Sequence variants of an antibody Fv modelled against a Mycoplasma thioredoxin family protein

The target is a thioredoxin family protein from Mycoplasma sp. Ms02, and the sequence used may be one domain of it: MIKEANEINVDVELSTGRKVLVFYANWCGNCNMYKPVLEEYSAKSGVDVIRANIDTEKELVKQFEVQSIPATFIFENGRRVKNFLGYKPLSELETLNPVEACDICNLAIECYCKQC
The starting antibody Fv, heavy-chain variable domain followed by light-chain variable domain, is: VH: QVQLTESGPGLVAPSQSLSITCTVSGFSLTDDSVHWVRQPPGKGLEWLVVILYIGMKVYNSALKSRLSISKDNSKSQVFLKMNSLQTDDTAMYYCARDMDMDYWGQGTTLTVSS VL: DIELTQSPATLSVTPGDSVSLSCRASQSVEKILHWYQQKSHESPRLLIKYASELESGIPSRFSGSGSGTDFTLSINSVETEDFGMYFCQQGYNAPLTFGGGTKLEIK

Structure prediction before any mutation:
């Protein structure tokens, strides 16, 4: 599921589980190619994708210090764990899944690996 | 009050380079993007380039090999350079604010003539 | 590149008439279509942004509609100050492009 970020919803949307935040603009050709790939990735992995339009969400852009688009940020339970620039094909996005399926949790894609 | 003001050389010989400046006031170049757009006499509008508030630059691909844009945030100035000028580069050159181009300068005329 | 085709090229009307100007895009631009007015020897002036949002300070006799590829600028009861050129512009994909314009002139 892809959602649009704003100042009101971004903290809640990023607070739990694995989330993918992508900065984009409508006029950005690479961003436009990336959208259907992100939709497919979200549908297959169950990972929520949140997008922030740099033309309207200027405060979020400054907060994340975005200097180029598309820009992708990966979150785990509200913590930024990885970021990268540019278009990624689906095959590369799938290598970014946490995939540390927990043996205990019957190998769910993201079931994993919390230490107590 | 938002204002944009273009300044340039007016008349330039073919094969030379254009350098024009857009001086802005009433907003910060770290908050809003700035475009350059030109209009040949009696003709329509052609978008040239934008420099984003974050510093990213997007060029019209038809002109990219001849265009360079830069800015000085502290001086509130945006600079456009165009190389290898020809007579069909004769136009009014405008700068405009933000992605919806809500404010425009008055324009500066460039004439390319031998 | 996304080409914008405006029609008619010229529209001759009497003050008080209501008119509609057309802009067609060669591919979908969703709602990222803006309308500008340009009077003789002046800079363009933003009228409508995002297909239908009236810019602050623009008279309410102006309105915009459409999405995708077909867009319309409407002027209810044209006033003498409305004569001039009208351009549409897409902001959906680079290069940003303008239509060829519609001239609104007195009959």
């Amino acid at each position: 599921m892809i959602k649009e970020a704003n100042e009101i919803n971004v903290d809640v949307e990023l607070s739990t589980g694995r989330k993918v935040l992508v900065f984009y603009a409508n006029w950005c050709g690479n961003c436009n190619m990336y959208k259907p790939v992100l939709e497919e990735y979200s549908a297959k992995s169950g990972v929520d994708v949140i997008r922030a339009n740099i033309d309207t969400e200027k405060e979020l852009v400054k907060q994340f210090e975005v200097q180029s688009i598309p820009a992708t940020f990966i979150f785990e339970n509200g913590r930024r764990v990885k970021n990268f620039l540019g278009y990624k094909p689906l095959s590369e996005l799938e290598t970014l899944n946490p995939v540390e399926a927990c043996d205990i949790c019957n190998l769910a894609i993201e079931c994993y690996c919390k230490q107590c | 009050q938002v204002q944009l003001t273009e300044s340039g050389p007016g008349l330039v010989a073919p094969s030379q380079s254009l350098s024009i400046t857009c001086t802005v006031s009433g907003f910060s170049l770290t908050d809003d993007s700035v475009h350059w757009v030109r209009q040949p006499p009696g003709k329509g509008l052609e978008w040239l380039v934008v420099i984003l508030y974050i510093g990213m630059k997007v060029y019209n691909s038809a002109l990219k090999s001849r265009l360079s844009i830069s800015k000085d945030n502290s001086k509130s100035q945006v600079f456009l350079k165009m190389n290898s000028l020809q007579t069909d580069d004769t136009a009014m050159y405008y700068c405009a604010r933000d992605m919806d181009m809500d404010y425009w300068g008055q324009g500066t005329t460039l004439t390319v003539s031998s | 590149d996304i080409e914008l085709t405006q029609s008619p090229a010229t529209l001759s009307v009497t003050p008080g008439d209501s008119v509609s100007l057309s802009c067609r895009a060669s591919q979908s631009v969703e709602k990222i279509l803006h309308w500008y007015q340009q009077k003789s020897h002046e800079s363009p002036r933003l009228l409508i942004k995002y297909a239908s949002e009236l810019e602050s300070g623009i008279p309410s006799r102006f309105s915009g509609s459409g999405s995708g590829t077909d867009f319309t600028l409407s002027i209810n009861s044209v006033e003498t100050e409305d004569f001039g050129m009208y351009f549409c512009q897409q902001g959906y994909n680079a290069p940003l492009t303008f239509g060829g314009g519609t001239k609104l002139e007195i009959k």
All structures and binding outcomes described here are computational estimates drawn from predicted interfaces, and none has been measured. Residues are numbered sequentially along each chain as shown.

The first variant carries one mutation in the light-chain CDR L3 of the starting design, glycine 91 to tryptophan. It is predicted to destabilize the complex severely, and the starting design remains the running best. Glycine 91 has no side chain and makes only slight contact with target Trp27. With tryptophan there, the model no longer gives a dependable placement for the residue. A likely reason is size: a large, rigid indole has to fit where there was almost nothing before.

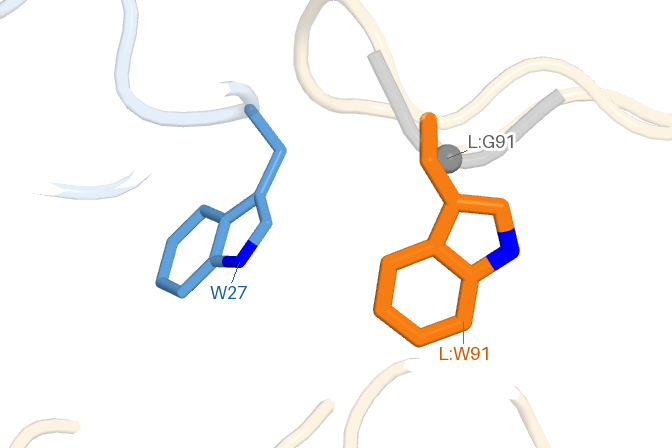
Close-up of light-chain glycine 91 to tryptophan, with the old side chain in gray, the new one in orange and target Trp27 in blue. Throughout, dashed lines are the polar contacts of just the one model drawn; some don't hold up in repeat predictions, and the text doesn't count them.

The next variant changes the heavy-chain CDR H2 of the starting design, tyrosine 53 to glycine. It ranks far lower than the running best and is not carried forward. In the running best, the Tyr53 side chain hydrogen-bonds to the backbone of target Ile54 and lies against target Lys58 and Val61. Glycine can offer neither the hydroxyl group nor the ring, and the predicted position at this site becomes unreliable. The loss of both polar and nonpolar contact probably accounts for much of the fall.

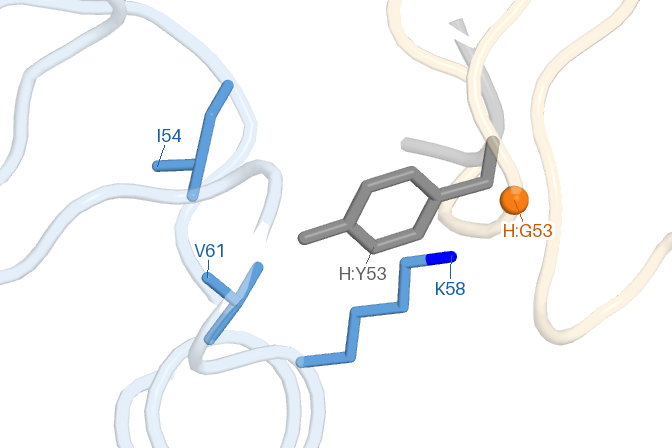
Close-up of heavy-chain tyrosine 53 to glycine, with target Ile54, Lys58 and Val61 drawn.

Four mutations are combined in the following variant: heavy-chain threonine 30 to arginine in CDR H1, heavy-chain leucine 52 to tryptophan in CDR H2, and, in the light-chain CDR L3, glycine 91 to tyrosine and tyrosine 92 to glycine. The modelled interaction gets weaker, so the starting design still stands as the running best. This happens even though several contacts are gained. Leu52 rests on target Trp27, whereas Trp52 reaches target Ala25, Trp27 and Ile54 and hydrogen-bonds to target Asp55. Light-chain Tyr91 now lies against target Trp27, as do heavy-chain His35, Trp47 and Val50. On the other side of the ledger, the backbone hydrogen bond between light-chain residue 92 and target Trp27 disappears, leaving Gly92 with slight contact to target Asn26. Heavy-chain Arg30, like the threonine before it, only grazes target Lys62, and its positive charge would not be expected to attract a lysine. The contacts do not explain the overall decline, and the four mutations cannot be separated here.

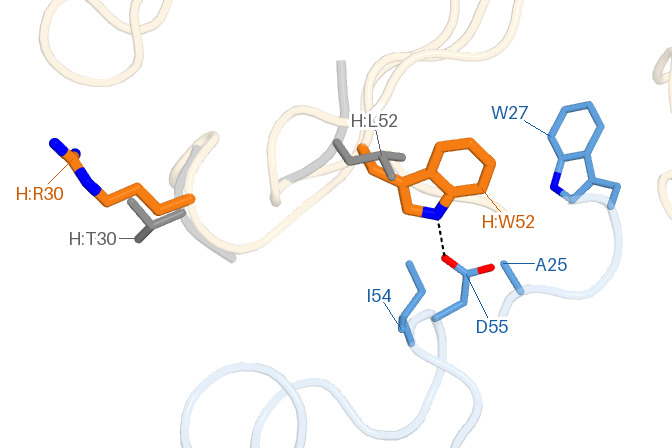
Close-up of heavy-chain leucine 52 to tryptophan and threonine 30 to arginine, with target Ala25, Trp27, Ile54 and Asp55 drawn.

Another single mutation in the heavy-chain CDR H2 turns methionine 56 to tyrosine. This variant is predicted to destabilize the complex, and the running best is unchanged. Met56 sits against target Ile69, a nonpolar pairing that suits a flexible, greasy side chain. The model cannot place Tyr56 with confidence. The ring is bulkier and stiffer than methionine and carries a polar hydroxyl, which may make it a poorer match for this nonpolar neighbor.

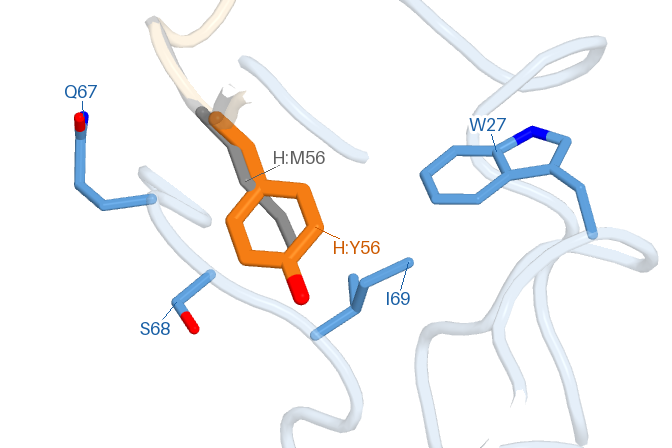
Close-up of heavy-chain methionine 56 to tyrosine, with target Trp27, Gln67, Ser68 and Ile69 drawn.

Still on the starting design, the next variant replaces heavy-chain isoleucine 54 to phenylalanine, again in CDR H2. It is predicted to stabilize the complex and becomes the new running best. Ile54 touches only target Gln67. Phe54 keeps that contact and adds target Ile54, Val61 and Val66, while neighboring heavy-chain Met56 gains contact with target Ser68. The larger aromatic side chain probably helps by covering more of this mostly nonpolar patch.

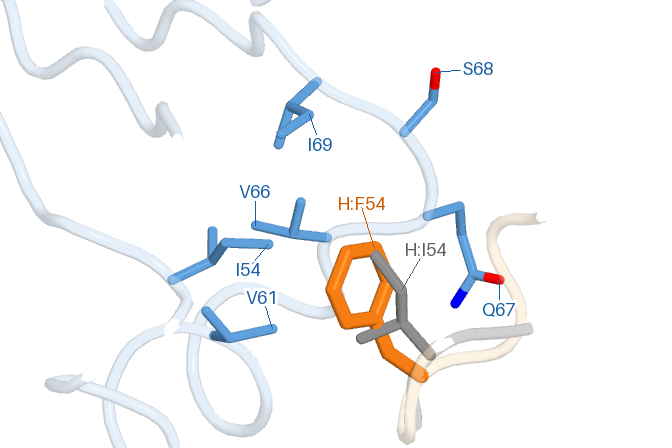
Close-up of heavy-chain isoleucine 54 to phenylalanine, with target Ile54, Val61, Val66, Gln67, Ser68 and Ile69 drawn.

With Phe54 in place, light-chain glycine 91 to tryptophan is tried again as a single mutation. The variant ranks lower than the running best, which keeps its glycine. This time the model does place the indole, resting on target Trp27 where glycine made only slight contact. An aromatic pairing of this kind looks favorable on paper, so the contacts do not explain the result. One possibility is that fitting so large a side chain costs more here than the added contact returns.

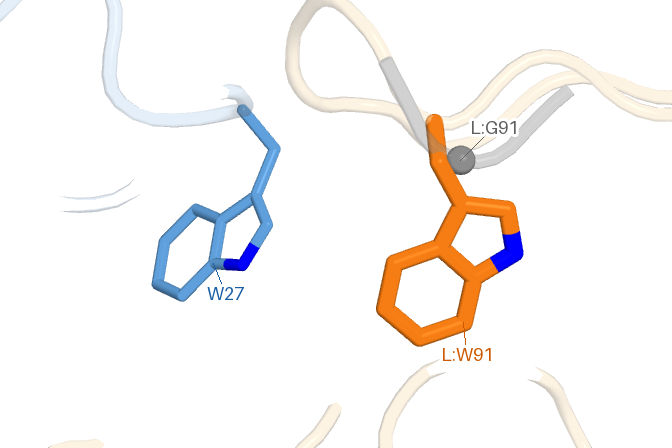
Close-up of light-chain glycine 91 to tryptophan, with target Trp27 drawn.

Heavy-chain leucine 52 to phenylalanine, in CDR H2, is the next mutation made on the running best. The modelled interaction becomes far weaker, and leucine is retained. Leu52 lies against target Trp27, but the model finds no trustworthy position for Phe52. Both residues are nonpolar, so polarity is unlikely to be the problem. The bulk and stiffness of the ring may suit this site less well than the smaller, more flexible leucine.

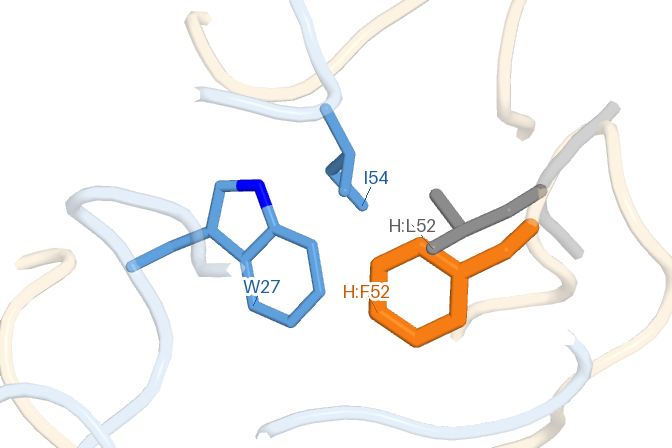
Close-up of heavy-chain leucine 52 to phenylalanine, with target Trp27 and Ile54 drawn.

The following variant brings together heavy-chain serine 33 to aspartate in CDR H1, heavy-chain valine 58 to glutamate in CDR H2, heavy-chain aspartate 98 to glutamate in CDR H3, and light-chain glycine 91 to tryptophan in CDR L3. It ranks higher and becomes the running best, with all four mutations carried forward. Glu98 preserves the salt bridge that Asp98 makes with target Lys58, as expected when one acid replaces another. Glu58 still rests on target Trp27, as Val58 did, and light-chain Trp91 now lies against the same tryptophan. Not every change looks helpful: Asp33, where serine had no steady target contact, sits near target Asp55, which has the same negative charge. Heavy-chain Met99 also loses its contact with target Trp27, and light-chain Ile32 loses most of its contact with target Asn26. The gain belongs to the combination. Tryptophan 91 alone ranked lower on the preceding background, so its effect appears to depend on its surroundings.

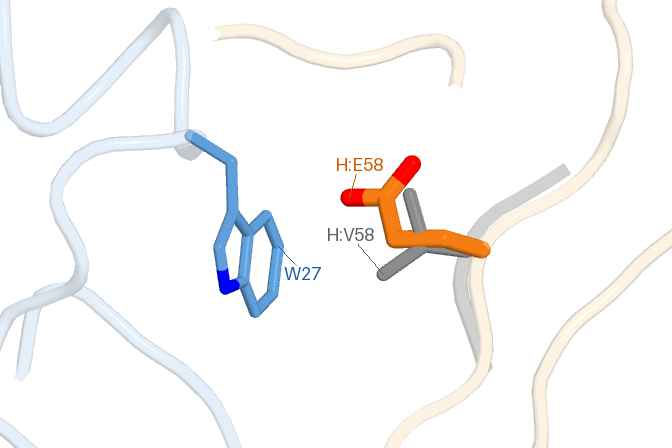
Close-up of heavy-chain valine 58 to glutamate, with target Trp27 drawn.

A single mutation in the light-chain CDR L3 then takes asparagine 93 to histidine. Its predicted binding is about level with the running best, and asparagine is kept. Asn93 hydrogen-bonds to target Asn32, and His93 does the same. Both side chains are polar and able to hydrogen-bond, which plausibly explains why so little changes.

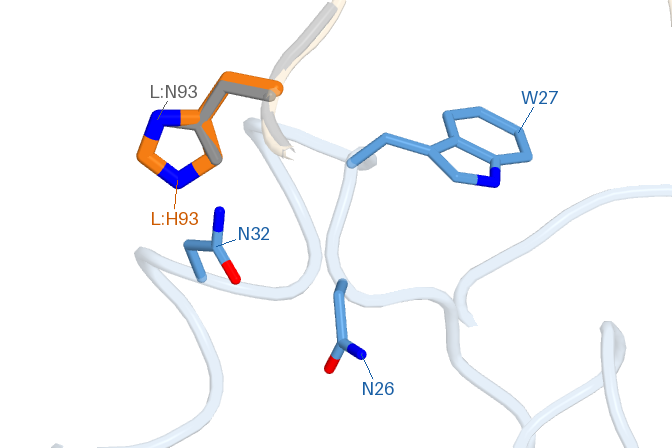
Close-up of light-chain asparagine 93 to histidine, with target Asn26, Trp27 and Asn32 drawn.

Four mutations are next made together: heavy-chain threonine 30 to valine in CDR H1, heavy-chain tyrosine 53 to tryptophan and phenylalanine 54 to histidine in CDR H2, and light-chain tyrosine 92 to methionine in CDR L3. The variant is predicted to destabilize the complex by a wide margin and is dropped. In the running best, Thr30 makes a backbone hydrogen bond to target Lys62, Tyr53 hydrogen-bonds through its side chain to the backbone of target Ile54, Phe54 covers target Ile54, Val61, Val66 and Gln67, and light-chain Tyr92 shares a backbone hydrogen bond with target Trp27. None of the four replacements is placed with confidence. Swapping phenylalanine for the more polar histidine on a largely nonpolar patch may contribute, but this variant alone cannot divide the loss among its mutations.

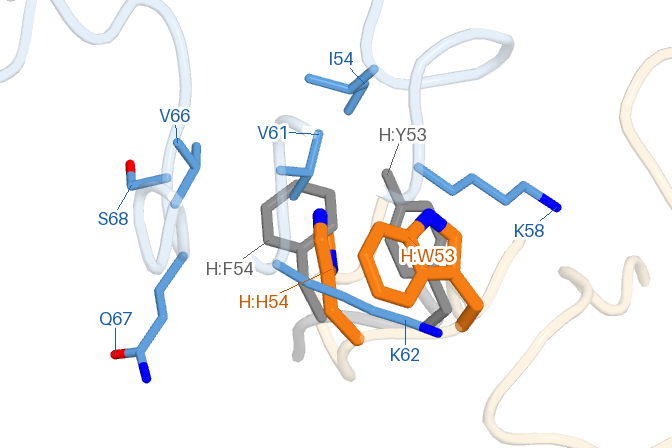
Close-up of heavy-chain tyrosine 53 to tryptophan and phenylalanine 54 to histidine, with target Ile54, Lys58, Val61, Lys62, Val66, Gln67 and Ser68 drawn.

In the light-chain CDR L1, lysine 31 to glutamate reverses a charge. The variant ranks about even with the running best, which stays as it is. Neither Lys31 nor Glu31 has a steady contact with the target, so even this drastic chemical change probably has little at the interface to act on.

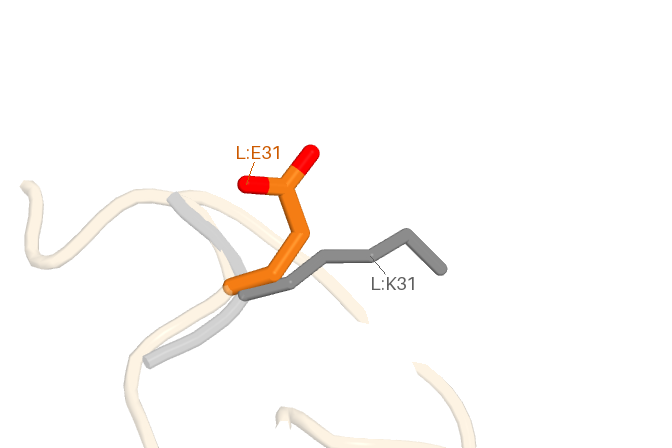
Close-up of light-chain lysine 31 to glutamate, with no target residue close enough to be drawn.

Light-chain tyrosine 92 to methionine is now tested by itself. It leaves the modelled interaction essentially unchanged and is not adopted. Tyr92 shares a backbone hydrogen bond with target Trp27, while Met92 has only slight contact with target Asn26 and Trp27. The prediction therefore seems to tolerate losing that bond. It also suggests that this mutation alone does not account for the steep fall seen when it was combined with the three heavy-chain changes.

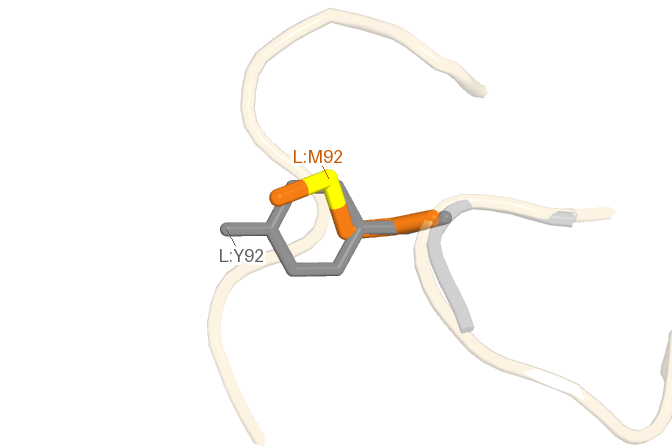
Close-up of light-chain tyrosine 92 to methionine, with no target residue close enough to be drawn.

Another combined variant takes heavy-chain phenylalanine 54 to isoleucine and glutamate 58 to valine, both in CDR H2, together with light-chain leucine 33 to valine in CDR L1 and tryptophan 91 to glycine in CDR L3. It ranks lower, and the running best is kept. Ile54 touches only target Gln67, giving up the wider contact of Phe54. Gly91 returns to slight contact with target Trp27, and the backbone hydrogen bond from heavy-chain Thr30 to target Lys62 is lost. Val58 still rests on target Trp27, while light-chain residue 33 has no steady target contact either way. Heavy-chain Met99 and light-chain Ile32 regain contact with target Trp27 and Asn26, respectively. Reduced nonpolar coverage at position 54 is a plausible contributor, though the mutations are not separated.

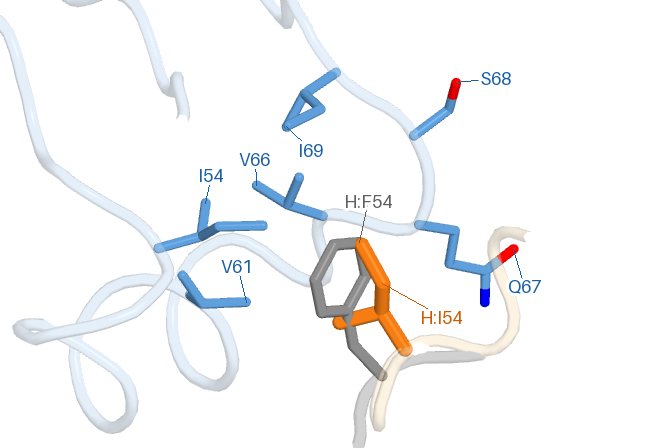
Close-up of heavy-chain phenylalanine 54 to isoleucine, with target Ile54, Val61, Val66, Gln67, Ser68 and Ile69 drawn.

Light-chain isoleucine 32 to glycine, in CDR L1, is the next single mutation. The complex is predicted to be less stable, so isoleucine remains. Ile32 has only slight contact with target Asn26, and Gly32 has none that is steady. Elsewhere the changes are mixed: heavy-chain Glu58 and light-chain Tyr92 lose their contacts with target Trp27, while heavy-chain Tyr53 and Met99 and light-chain Asn93 gain contacts with target Ile54, Trp27 and the backbone of Gly29. These shifts do not clearly explain the result; removing a nonpolar side chain at the edge of the interface may be part of it.

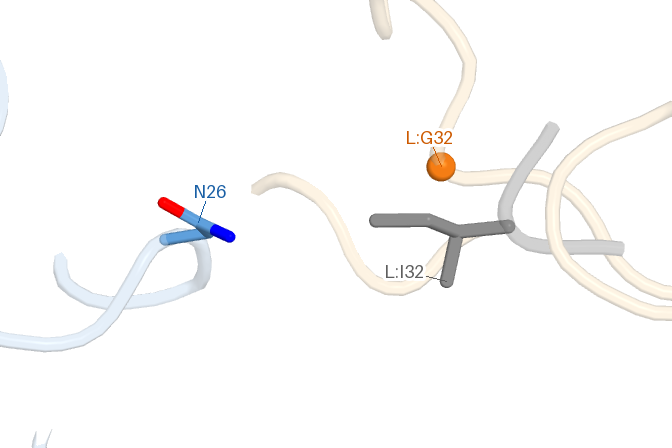
Close-up of light-chain isoleucine 32 to glycine, with target Asn26 drawn.

Returning heavy-chain glutamate 58 to valine, as a lone mutation in CDR H2, makes no real difference to the predicted ranking, and glutamate stays. Both side chains rest on target Trp27. The site apparently accepts either one, perhaps because the contact does not depend on charge. This also makes position 58 an unlikely source of the decline in the combined variant that included the same reversal.

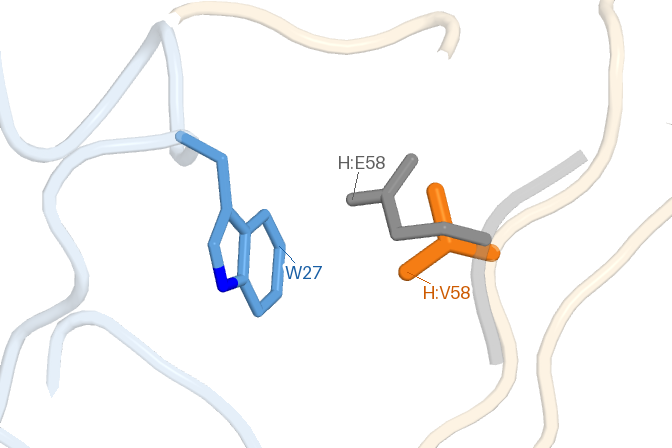
Close-up of heavy-chain glutamate 58 to valine, with target Trp27 drawn.

In the light-chain CDR L3, asparagine 93 to leucine follows. This variant is predicted to stabilize the complex and takes over as the running best. Leu93 gives up the hydrogen bond to target Asn32 and is left with slight contact to target Trp27, Gly29 and Asn32. The listed contacts thus do not account for the gain. A nonpolar side chain near target Trp27 may be easier to accommodate than a polar one, but that remains an inference.

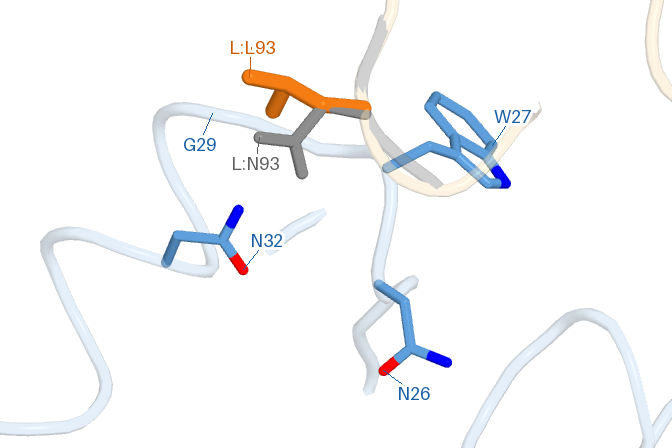
Close-up of light-chain asparagine 93 to leucine, with target Asn26, Trp27, Gly29 and Asn32 drawn.

Light-chain lysine 31 to glutamate is tested once more, now alongside Leu93. Again the variant ranks about the same, and lysine is retained. The residue has no steady target contact before or after the mutation, which fits a position whose charge matters little to the modelled interface.

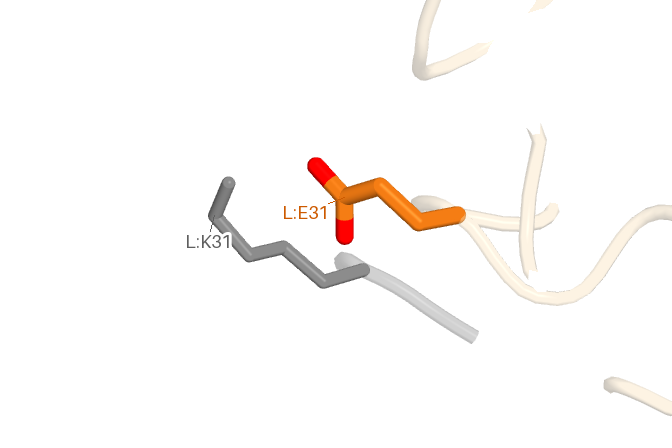
Close-up of light-chain lysine 31 to glutamate, with no target residue close enough to be drawn.

The overall best is the variant with light-chain Leu93, which also carries heavy-chain Asp33, Phe54, Glu58 and Glu98 and light-chain Trp91. It is predicted to bind far better than the starting design. Its sequence is: VH: QVQLTESGPGLVAPSQSLSITCTVSGFSLTDDDVHWVRQPPGKGLEWLVVILYFGMKEYNSALKSRLSISKDNSKSQVFLKMNSLQTDDTAMYYCAREMDMDYWGQGTTLTVSS VL: DIELTQSPATLSVTPGDSVSLSCRASQSVEKILHWYQQKSHESPRLLIKYASELESGIPSRFSGSGSGTDFTLSINSVETEDFGMYFCQQWYLAPLTFGGGTKLEIK

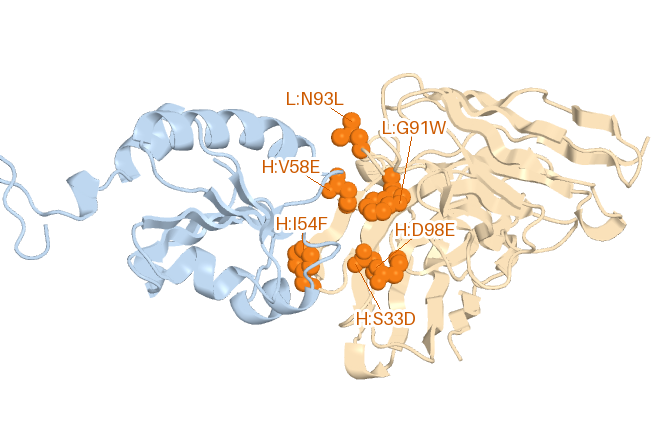
The whole final complex, with the target in pale blue, the binder in pale orange and the side chains that differ from the start shown as orange spheres.

Taken together, the predictions favor a binder that covers the target's nonpolar surface with well-fitted side chains and meets its lysines with acids. Heavy-chain position 54 favors a large, nonpolar aromatic: phenylalanine outranks isoleucine in a direct comparison, and histidine appears only in a combination that fares far worse. At position 53, tyrosine is the side chain to keep, since it pairs a hydrogen bond with nonpolar contact; glycine is strongly disfavored, while tryptophan was seen only in a failing combination. Leucine at 52 and methionine at 56 also merit keeping. Phenylalanine at 52 and tyrosine at 56 are each disfavored alone, and tryptophan at 52 offers no encouragement in its one combined appearance.

Heavy-chain Asp31, Asp32 and Glu98 form modelled salt bridges with target Lys58 or Lys62. An acid at these positions makes chemical sense, although 31 and 32 were never varied and the change from aspartate to glutamate at 98 was not isolated. Position 58 accepts valine or glutamate equally well. Asp33 lies near a target residue of like charge, so its presence in the best design is not evidence that it helps.

In the light chain, leucine at 93 is favored over asparagine, whereas histidine merely matches asparagine. Isoleucine at 32 is preferable to glycine. Positions 31 and 92 are more permissive, at least to the single changes tried. Tryptophan at 91 calls for caution: it is unfavorable alone on two earlier backgrounds, yet present in the combination that improves the design. The broader lesson is to avoid trading a well-fitted side chain for a bulkier one simply to gain contact, and to test substitutions again when their surroundings change.